Tuning a minibinder against a Rhodoblastus glycosyl transferase

The starting design is a helical minibinder of 63 residues, modelled against a family 2 glycosyl transferase from Rhodoblastus. Every structure and binding effect described here is computed, and none has been measured.

Target sequence: MRPPMSSMLCAIVKNEAPYLVEWVAWHRMVGFDLIAIYDNDSTDQTPDLLARMRRIGLIDAHIPWPSVAASPQLLAYGDAVRGCPTDWLMFLDADEFLMLKTTRRVNDFIASFPADVACIGVNWRLFGSSGETVFSPRPVMERFSRAASAQSPINRHVKSLFRPRAVAEVHMHAPTLASGRAVLANGAPLEMEPHGLATHVDWSVAQVNHYFCKSLEEYQVKRARGDVHRGADDPAKYDKYTQDLFAHHDLNDEPDDSAAPWLPDLGPICADLRRRLGLTGAAPESNPE

Starting binder: DDDEDRRIFEEFLRLYRSGRWEELQELVEKNGYSTFRYIRAIQAAEDDDDFDDDEIFRRLRRQ

Co-folded model of the target and the binder:
Amino acid sequence: MRPPMSSMLCAIVKNEAPYLVEWVAWHRMVGFDLIAIYDNDSTDQTPDLLARMRRIGLIDAHIPWPSVAASPQLLAYGDAVRGCPTDWLMFLDADEFLMLKTTRRVNDFIASFPADVACIGVNWRLFGSSGETVFSPRPVMERFSRAASAQSPINRHVKSLFRPRAVAEVHMHAPTLASGRAVLANGAPLEMEPHGLATHVDWSVAQVNHYFCKSLEEYQVKRARGDVHRGADDPAKYDKYTQDLFAHHDLNDEPDDSAAPWLPDLGPICADLRRRLGLTGAAPESNPE
Amino acid sequence: DDDEDRRIFEEFLRLYRSGRWEELQELVEKNGYSTFRYIRAIQAAEDDDDFDDDEIFRRLRRQ
Repeated sequence: MRPPMSSMLCAIVKNEAPYLVEWVAWHRMVGFDLIAIYDNDSTDQTPDLLARMRRIGLIDAHIPWPSVAASPQLLAYGDAVRGCPTDWLMFLDADEFLMLKTTRRVNDFIASFPADVACIGVNWRLFGSSGETVFSPRPVMERFSRAASAQSPINRHVKSLFRPRAVAEVHMHAPTLASGRAVLANGAPLEMEPHGLATHVDWSVAQVNHYFCKSLEEYQVKRARGDVHRGADDPAKYDKYTQDLFAHHDLNDEPDDSAAPWLPDLGPICADLRRRLGLTGAAPESNPE
Repeated sequence: DDDEDRRIFEEFLRLYRSGRWEELQELVEKNGYSTFRYIRAIQAAEDDDDFDDDEIFRRLRRQ
């Protein structure tokens, strides 16, 4: 009997080449059995990097995914649900990192839930810029260590680990279920409001670290590119990433050291992977000495 | 039907090898297939320099 393939992580990305090694390395450390990445018409080094990652077995599929309709992300999510070979699936954006606090591995986290659970909603914790104004090649999880407080309503968003075969309809934050029940990471019932907002925030068991802003410099690059879901001729393309949006998301209320225990392992792993991938950029430094 | 699935698989593979991603996505959508599942199988075969289309198709049918 083959070992069960318990979990797949899936992302759709556009122009994320500076961040993908860390994101993939981290989620391999978290223990997803499969990682699949859809490339939505990237114009940077992303397609070549994803191809290299796939060739060395770091990811399991690299899917070119051009925008042929208004919602390429939801279409990719539907495609992943239809083809998912694992019992559990999670969608994370390239700026979102699953942080487990009571378990070390995603499959142990999954196993801690009753058999009738089909969706586990994990609250965001939004990280601000930590006052960083310029890009640094150090890990994202090292550079940004200050986060929004529990009272910030943005942290009510969830990203979900769910059974693809129990899904009635895909959504960005939590699917609707045809069977089973939905819980938060602490086991409490998941009660959803519109737009992916859970009624409660709990970070005691797990959280999704959401590095929306990064440094000011990195935000300005994102702003100059515009909304990745809109074409170059769309008059609203450049409306999404305003200075006001930065200010609303640059929330640095509290220190959050959830990543700190992992950074000594993550740094060397990223450096090794960059060498294996043929990258010439500086490896992230885990310690200054 | 195996014959219909085989014809769709062979068209999928042709579009993939030609880099015709928009047409590939349309084919999947029309037929209710998964692009992820097929590309994963094709890419695994490419790594082993195994372009035996019959073996790829058989593996897809058994998953």

The binder docks through its second and third helices and the loop between them. On helix 2, W21, E22 and Q25 meet the target's stretch from P64 to V68. Binder residues S34, T35 and F36 gather around the target's D79, with the F36 ring among nonpolar side chains. Farther along helix 3, Q43 and D47 reach the target's R54. Each step mutates the running best, which is at first this design.

Problem: Binder R40 lies against the target's L34, while binder Q43 touches target R54 and hydrogen bonds to the backbone of target H62. What are R40E and Q43R together likely to do to binding?

Solution: Likely diminish it greatly. E40 only grazes the target's D60 and A61. R43 keeps the backbone bond but brings a positive charge close to target R54. Repulsion there, or an acid near D60, could be responsible, and the pair cannot tell us which. Both mutations are dropped.

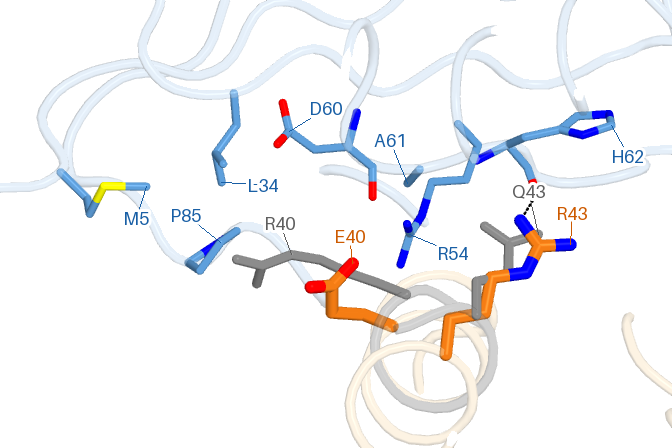
R40E and Q43R near target L34, R54, D60 and H62, with old side chains gray, new ones orange and target residues blue. These views use one predicted model apiece and draw its polar contacts as dashes; the discussion ignores those that don't recur across predictions.

Problem: Binder I39 rests on the target's I63, and binder R40 on the target's L34. How does predicted affinity change with I39A and R40V?

Solution: It falls steeply. A39 hardly reaches I63, and V40 trades L34 for a faint brush with target D60 and A61. Shortening both side chains probably leaves this face of helix 3 poorly filled. The starting design stays.

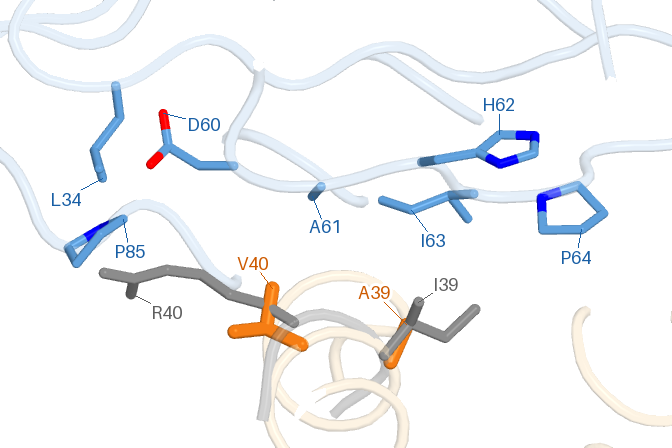
I39A and R40V with target L34, D60, A61 and I63.

Problem: Binder W21 sits against the target's P64 and P66. How should the W21Y variant rank against the running best?

Solution: Above it, in predicted binding. Y21 touches the same prolines, whose rings make good partners for an aromatic face. The smaller side chain may fit more comfortably, but the contacts do not explain the gain. W21Y is carried forward.

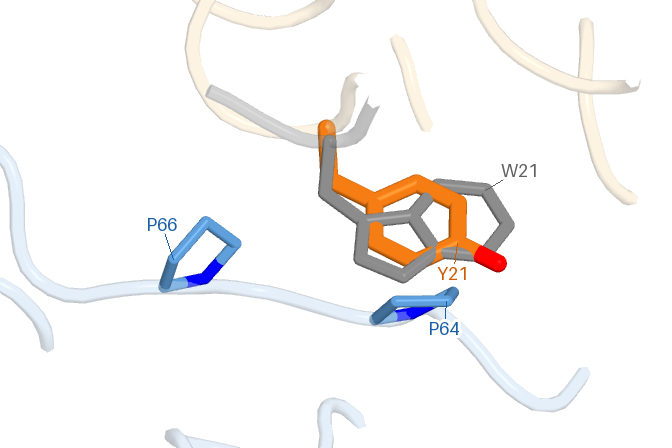
W21Y beside target P64 and P66.

Problem: Binder Y38, on helix 3, has no lasting contact with the target. Will the target be bound less tightly after Y38F?

Solution: No, about equally tightly in the model. F38 also stays clear of the target, so the missing hydroxyl apparently matters little. The tyrosine stays.

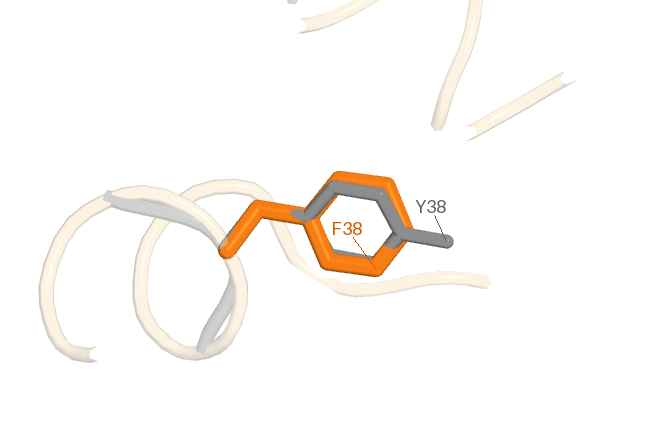
Y38F, with no target residue near enough to draw.

Problem: Binder Q25 touches the target's W65 and V68 and hydrogen bonds to the backbone of target P66. Is the predicted effect of Q25L positive, negative or null?

Solution: Negative. L25 lies against W65 and P66, but its hydrocarbon side chain cannot form the hydrogen bond. Binder S34 also loses its bond to the backbone of target D79. Greasy contact seems a poor exchange for these polar links, and Q25 remains.

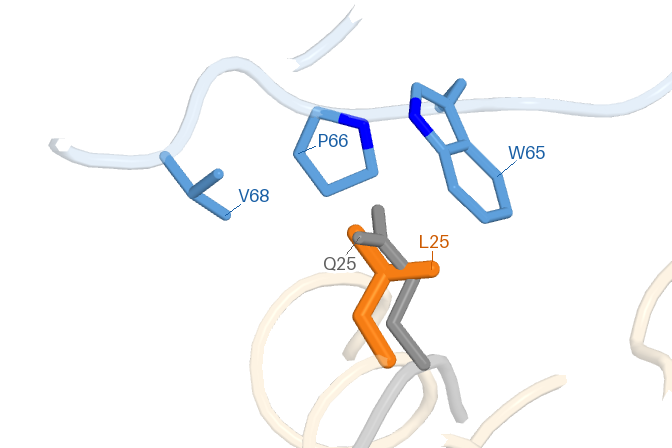
Q25L among target W65, P66 and V68.

Problem: Binder E22 leans on the target's P66 and V68. What is E22D likely to do to binding?

Solution: Likely very little. The shorter D22 only skims those residues, which suggests that the glutamate's contact is worth little. The running best is unchanged.

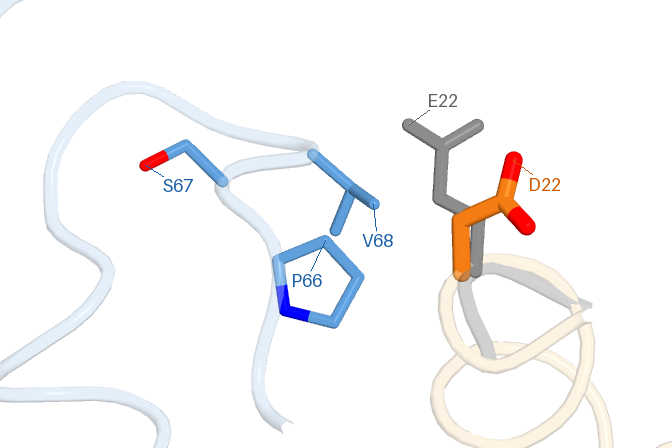
E22D near target P66 and V68.

Problem: Binder F36 nestles among the target's M8, A36, A61, G83 and P85, and its backbone hydrogen bonds to target D79. How does predicted affinity respond to F36Y?

Solution: It holds about steady. Y36 keeps those contacts, touches target I63 and hydrogen bonds to target D60. Binder R40 leaves target L34 for a salt bridge with D60. The new polar bonds may only repay the cost of taking those groups out of water. F36 stays.

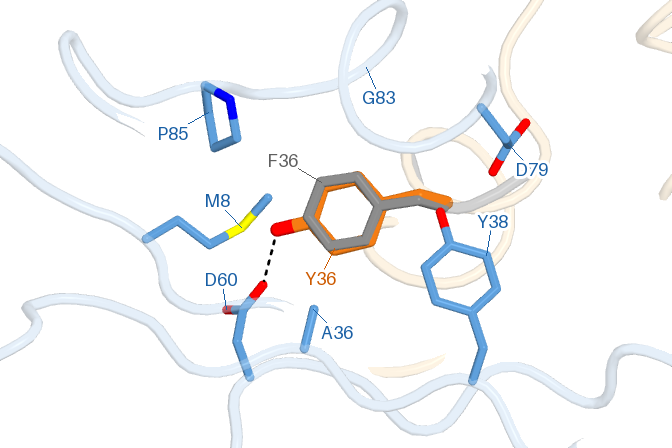
F36Y with target M8, A36, D60, D79, G83 and P85.

Problem: Binder E22 contacts the target's P66 and V68. Binder T35 touches target W65 and hydrogen bonds through its backbone to target D79. Where should a variant with E22A and T35V rank against the running best?

Solution: Above it, by prediction. A22 has little contact left. V35 keeps W65 and the backbone bond, and now also presses against D79. Replacing threonine's hydroxyl with a methyl plausibly suits the neighboring tryptophan, while alanine generally favors a helix. Neither mutation is tested alone, so the credit goes to the pair, and both are kept.

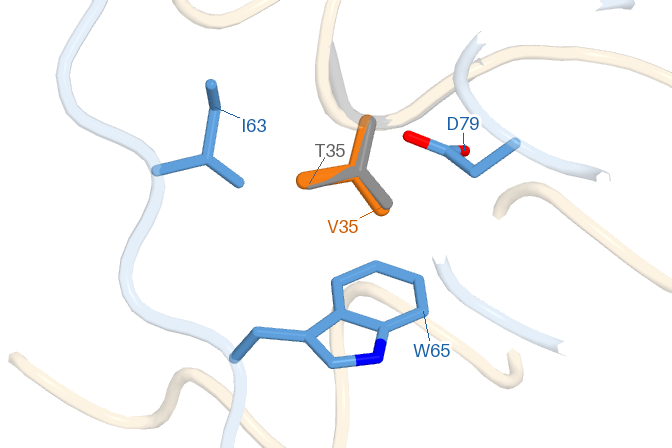
T35V beside target I63, W65 and D79.

Problem: Binder Y33, in the loop, hydrogen bonds through its backbone to the target's R82, and binder I39 rests on target I63. Will the target be bound less tightly after Y33L and I39M?

Solution: No, more tightly, the model predicts. L33 preserves the backbone bond, and the longer M39 reaches target P64 as well as I63. Binder S34 gains a hydrogen bond to target D79, binder V35 meets I63, and binder Q43 settles against target H62. The whole face seems to seat more snugly, though each mutation's share is unknown. Both join the running best.

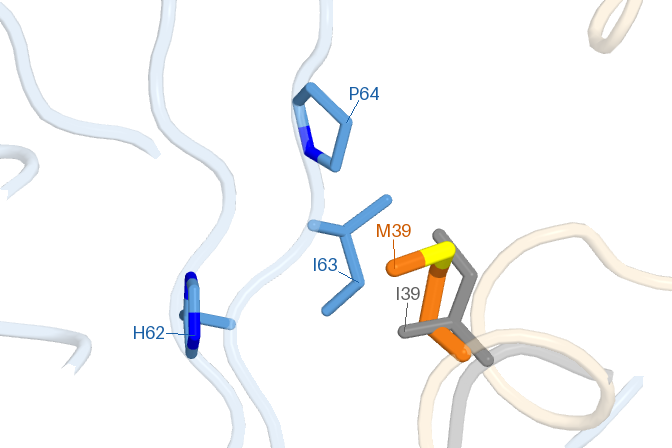
I39M with target H62, I63 and P64.

Problem: Binder Q25 touches the target's W65 and V68 and bonds to the backbone of target P66. Binder M39 covers target I63 and P64. Is the predicted effect of Q25R with M39R positive, negative or null?

Solution: Strongly negative. R25 keeps W65 and the backbone bond but loses V68. R39 retains P64 and bonds to the backbone of target H62, but gives up I63. Binder Q43 also loses some of its links to H62 and target R54. Putting charge on a largely nonpolar surface is a plausible cause, though either arginine could be at fault. Neither is kept.

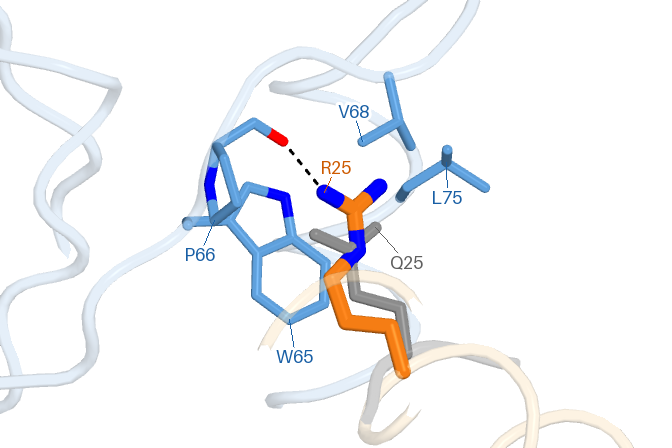
Q25R near target W65, P66, V68 and L75.

Problem: Binder Q43 both touches and hydrogen bonds to the target's R54 and H62. What is Q43F likely to do to binding?

Solution: Likely next to nothing. F43 gives up the hydrogen bonds and lies against target R54, A61 and H62, while binder M39 slips off target P64. The ring's broad contact may offset those losses. Q43 stays.

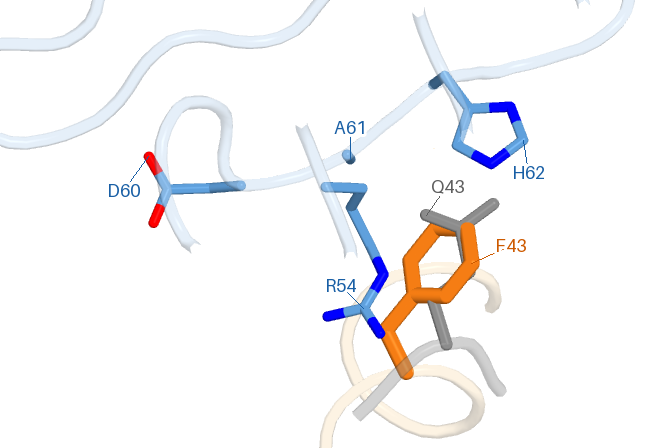
Q43F with target R54, D60, A61 and H62.

Problem: Binder Y21 sits on the target's P64 and P66. How does predicted affinity change with Y21E?

Solution: It falls. E21 touches P66 but not P64. Binder Q25 loses target W65 and its bond to the P66 backbone, and binder S34 loses a bond to target D79. A new bond from binder Q43 to target R54 does not compensate. Since tryptophan and tyrosine both span the prolines, an aromatic ring probably helps seat helix 2. Y21 remains.

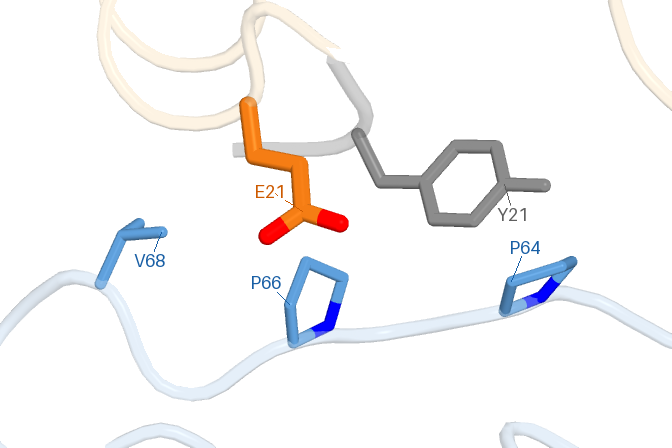
Y21E near target P64, P66 and V68.

Problem: Binder D5 and I8, on helix 1, make no steady contact with the target. How should a variant with D5L and I8V rank against the running best?

Solution: Roughly level in predicted binding. L5 and V8 also stay off the target, which probably explains the indifference. Neither is adopted.

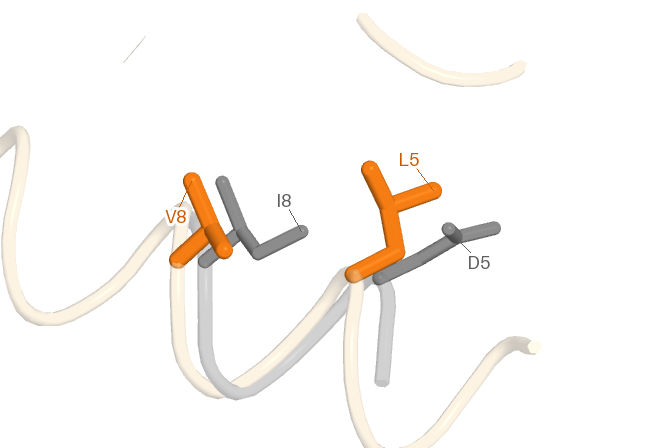
D5L and I8V, with no target residue within drawing range.

Problem: Binder F36 contacts the target's M8, A36, A61, I63, G83 and P85, while binder E46 has no regular partner on the target. Will the target be bound less tightly after F36M and E46Q?

Solution: No, about as tightly, by prediction. M36 keeps M8, I63, G83 and the backbone bond to target D79, and exchanges its other partners for target Y38 and A80. Q46 stays out of contact. Binder R37 leaves G83, and binder Q43 lies less closely on target H62. The pocket appears to accept a flexible nonpolar chain as well as a ring. The running best stands.

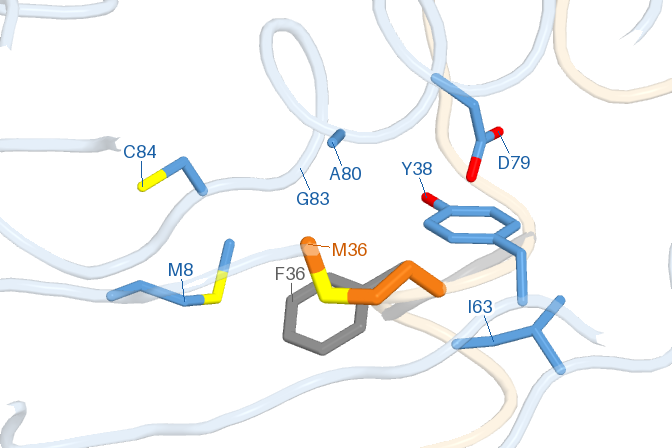
F36M among target M8, Y38, I63, A80 and G83.

Problem: Binder E26 has no lasting target contact, and binder Q43 bonds to the target's R54 and H62. Is the predicted effect of E26L with Q43F positive, negative or null?

Solution: Essentially null. L26 finds no partner, and F43 again lies against target R54, A61 and H62. Binder M39 loses target P64, while binder R40 picks up target P85. The outcome matches Q43F alone, suggesting that E26L adds little. Both are set aside.

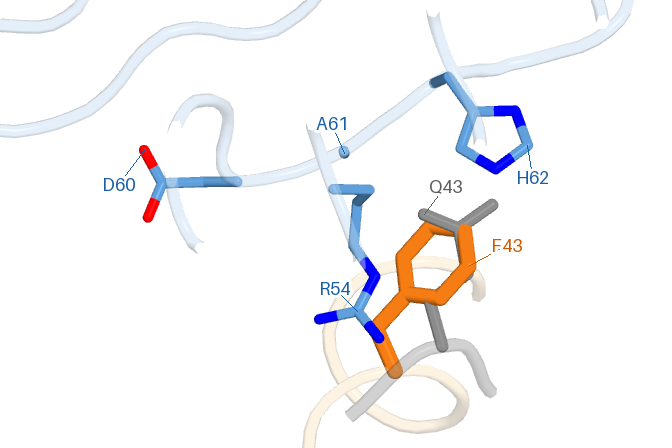
Q43F beside target R54, A61 and H62.

Problem: Binder D5 sits away from the interface. What is D5L alone likely to do to binding?

Solution: Likely nothing of note. L5 makes no steady target contact either, in keeping with the earlier helix 1 pair. D5 stays.

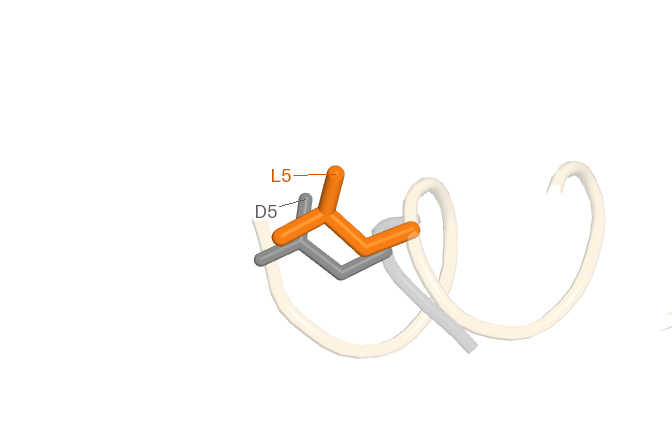
D5L, with no target residue close enough to show.

The best design overall carries W21Y, E22A, Y33L, T35V and I39M. Its predicted binding is far better than that of the start, and its interface is modelled with confidence.

Final binder: DDDEDRRIFEEFLRLYRSGRYAELQELVEKNGLSVFRYMRAIQAAEDDDDFDDDEIFRRLRRQ

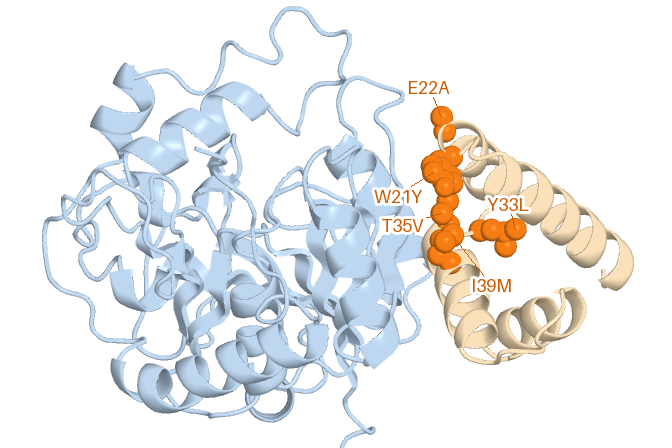
The whole final complex, with the target pale blue, the binder pale orange and side chains that differ from the start as orange spheres.

The predictions favor a binder that covers the target's nonpolar stretch from I63 to P66. That means an aromatic at binder position 21, with tyrosine ahead of tryptophan, and glutamine at 25 to bond to the P66 backbone. Valine at 35 and methionine at 39 belong to the best design, each arriving with a partner mutation, alanine at 22 and leucine at 33 respectively. Binder position 36 suits a large, mostly nonpolar side chain, with phenylalanine, tyrosine and methionine faring similarly.

Around this core, binder residues 33 to 36 hydrogen bond to target D79 and R82, largely through backbone, and binder D47 pairs with target R54. Binder position 43 takes glutamine or phenylalanine. Arginine is the safer choice at 40, although its replacements are tested only in pairs.

The models argue against glutamate at binder position 21 and leucine at 25. They argue strongly against shortening 39 and 40 together, placing arginines at both 25 and 39, or combining an acid at 40 with an arginine at 43, beside the target's R54. The mutations tried away from the interface offer no predicted gain.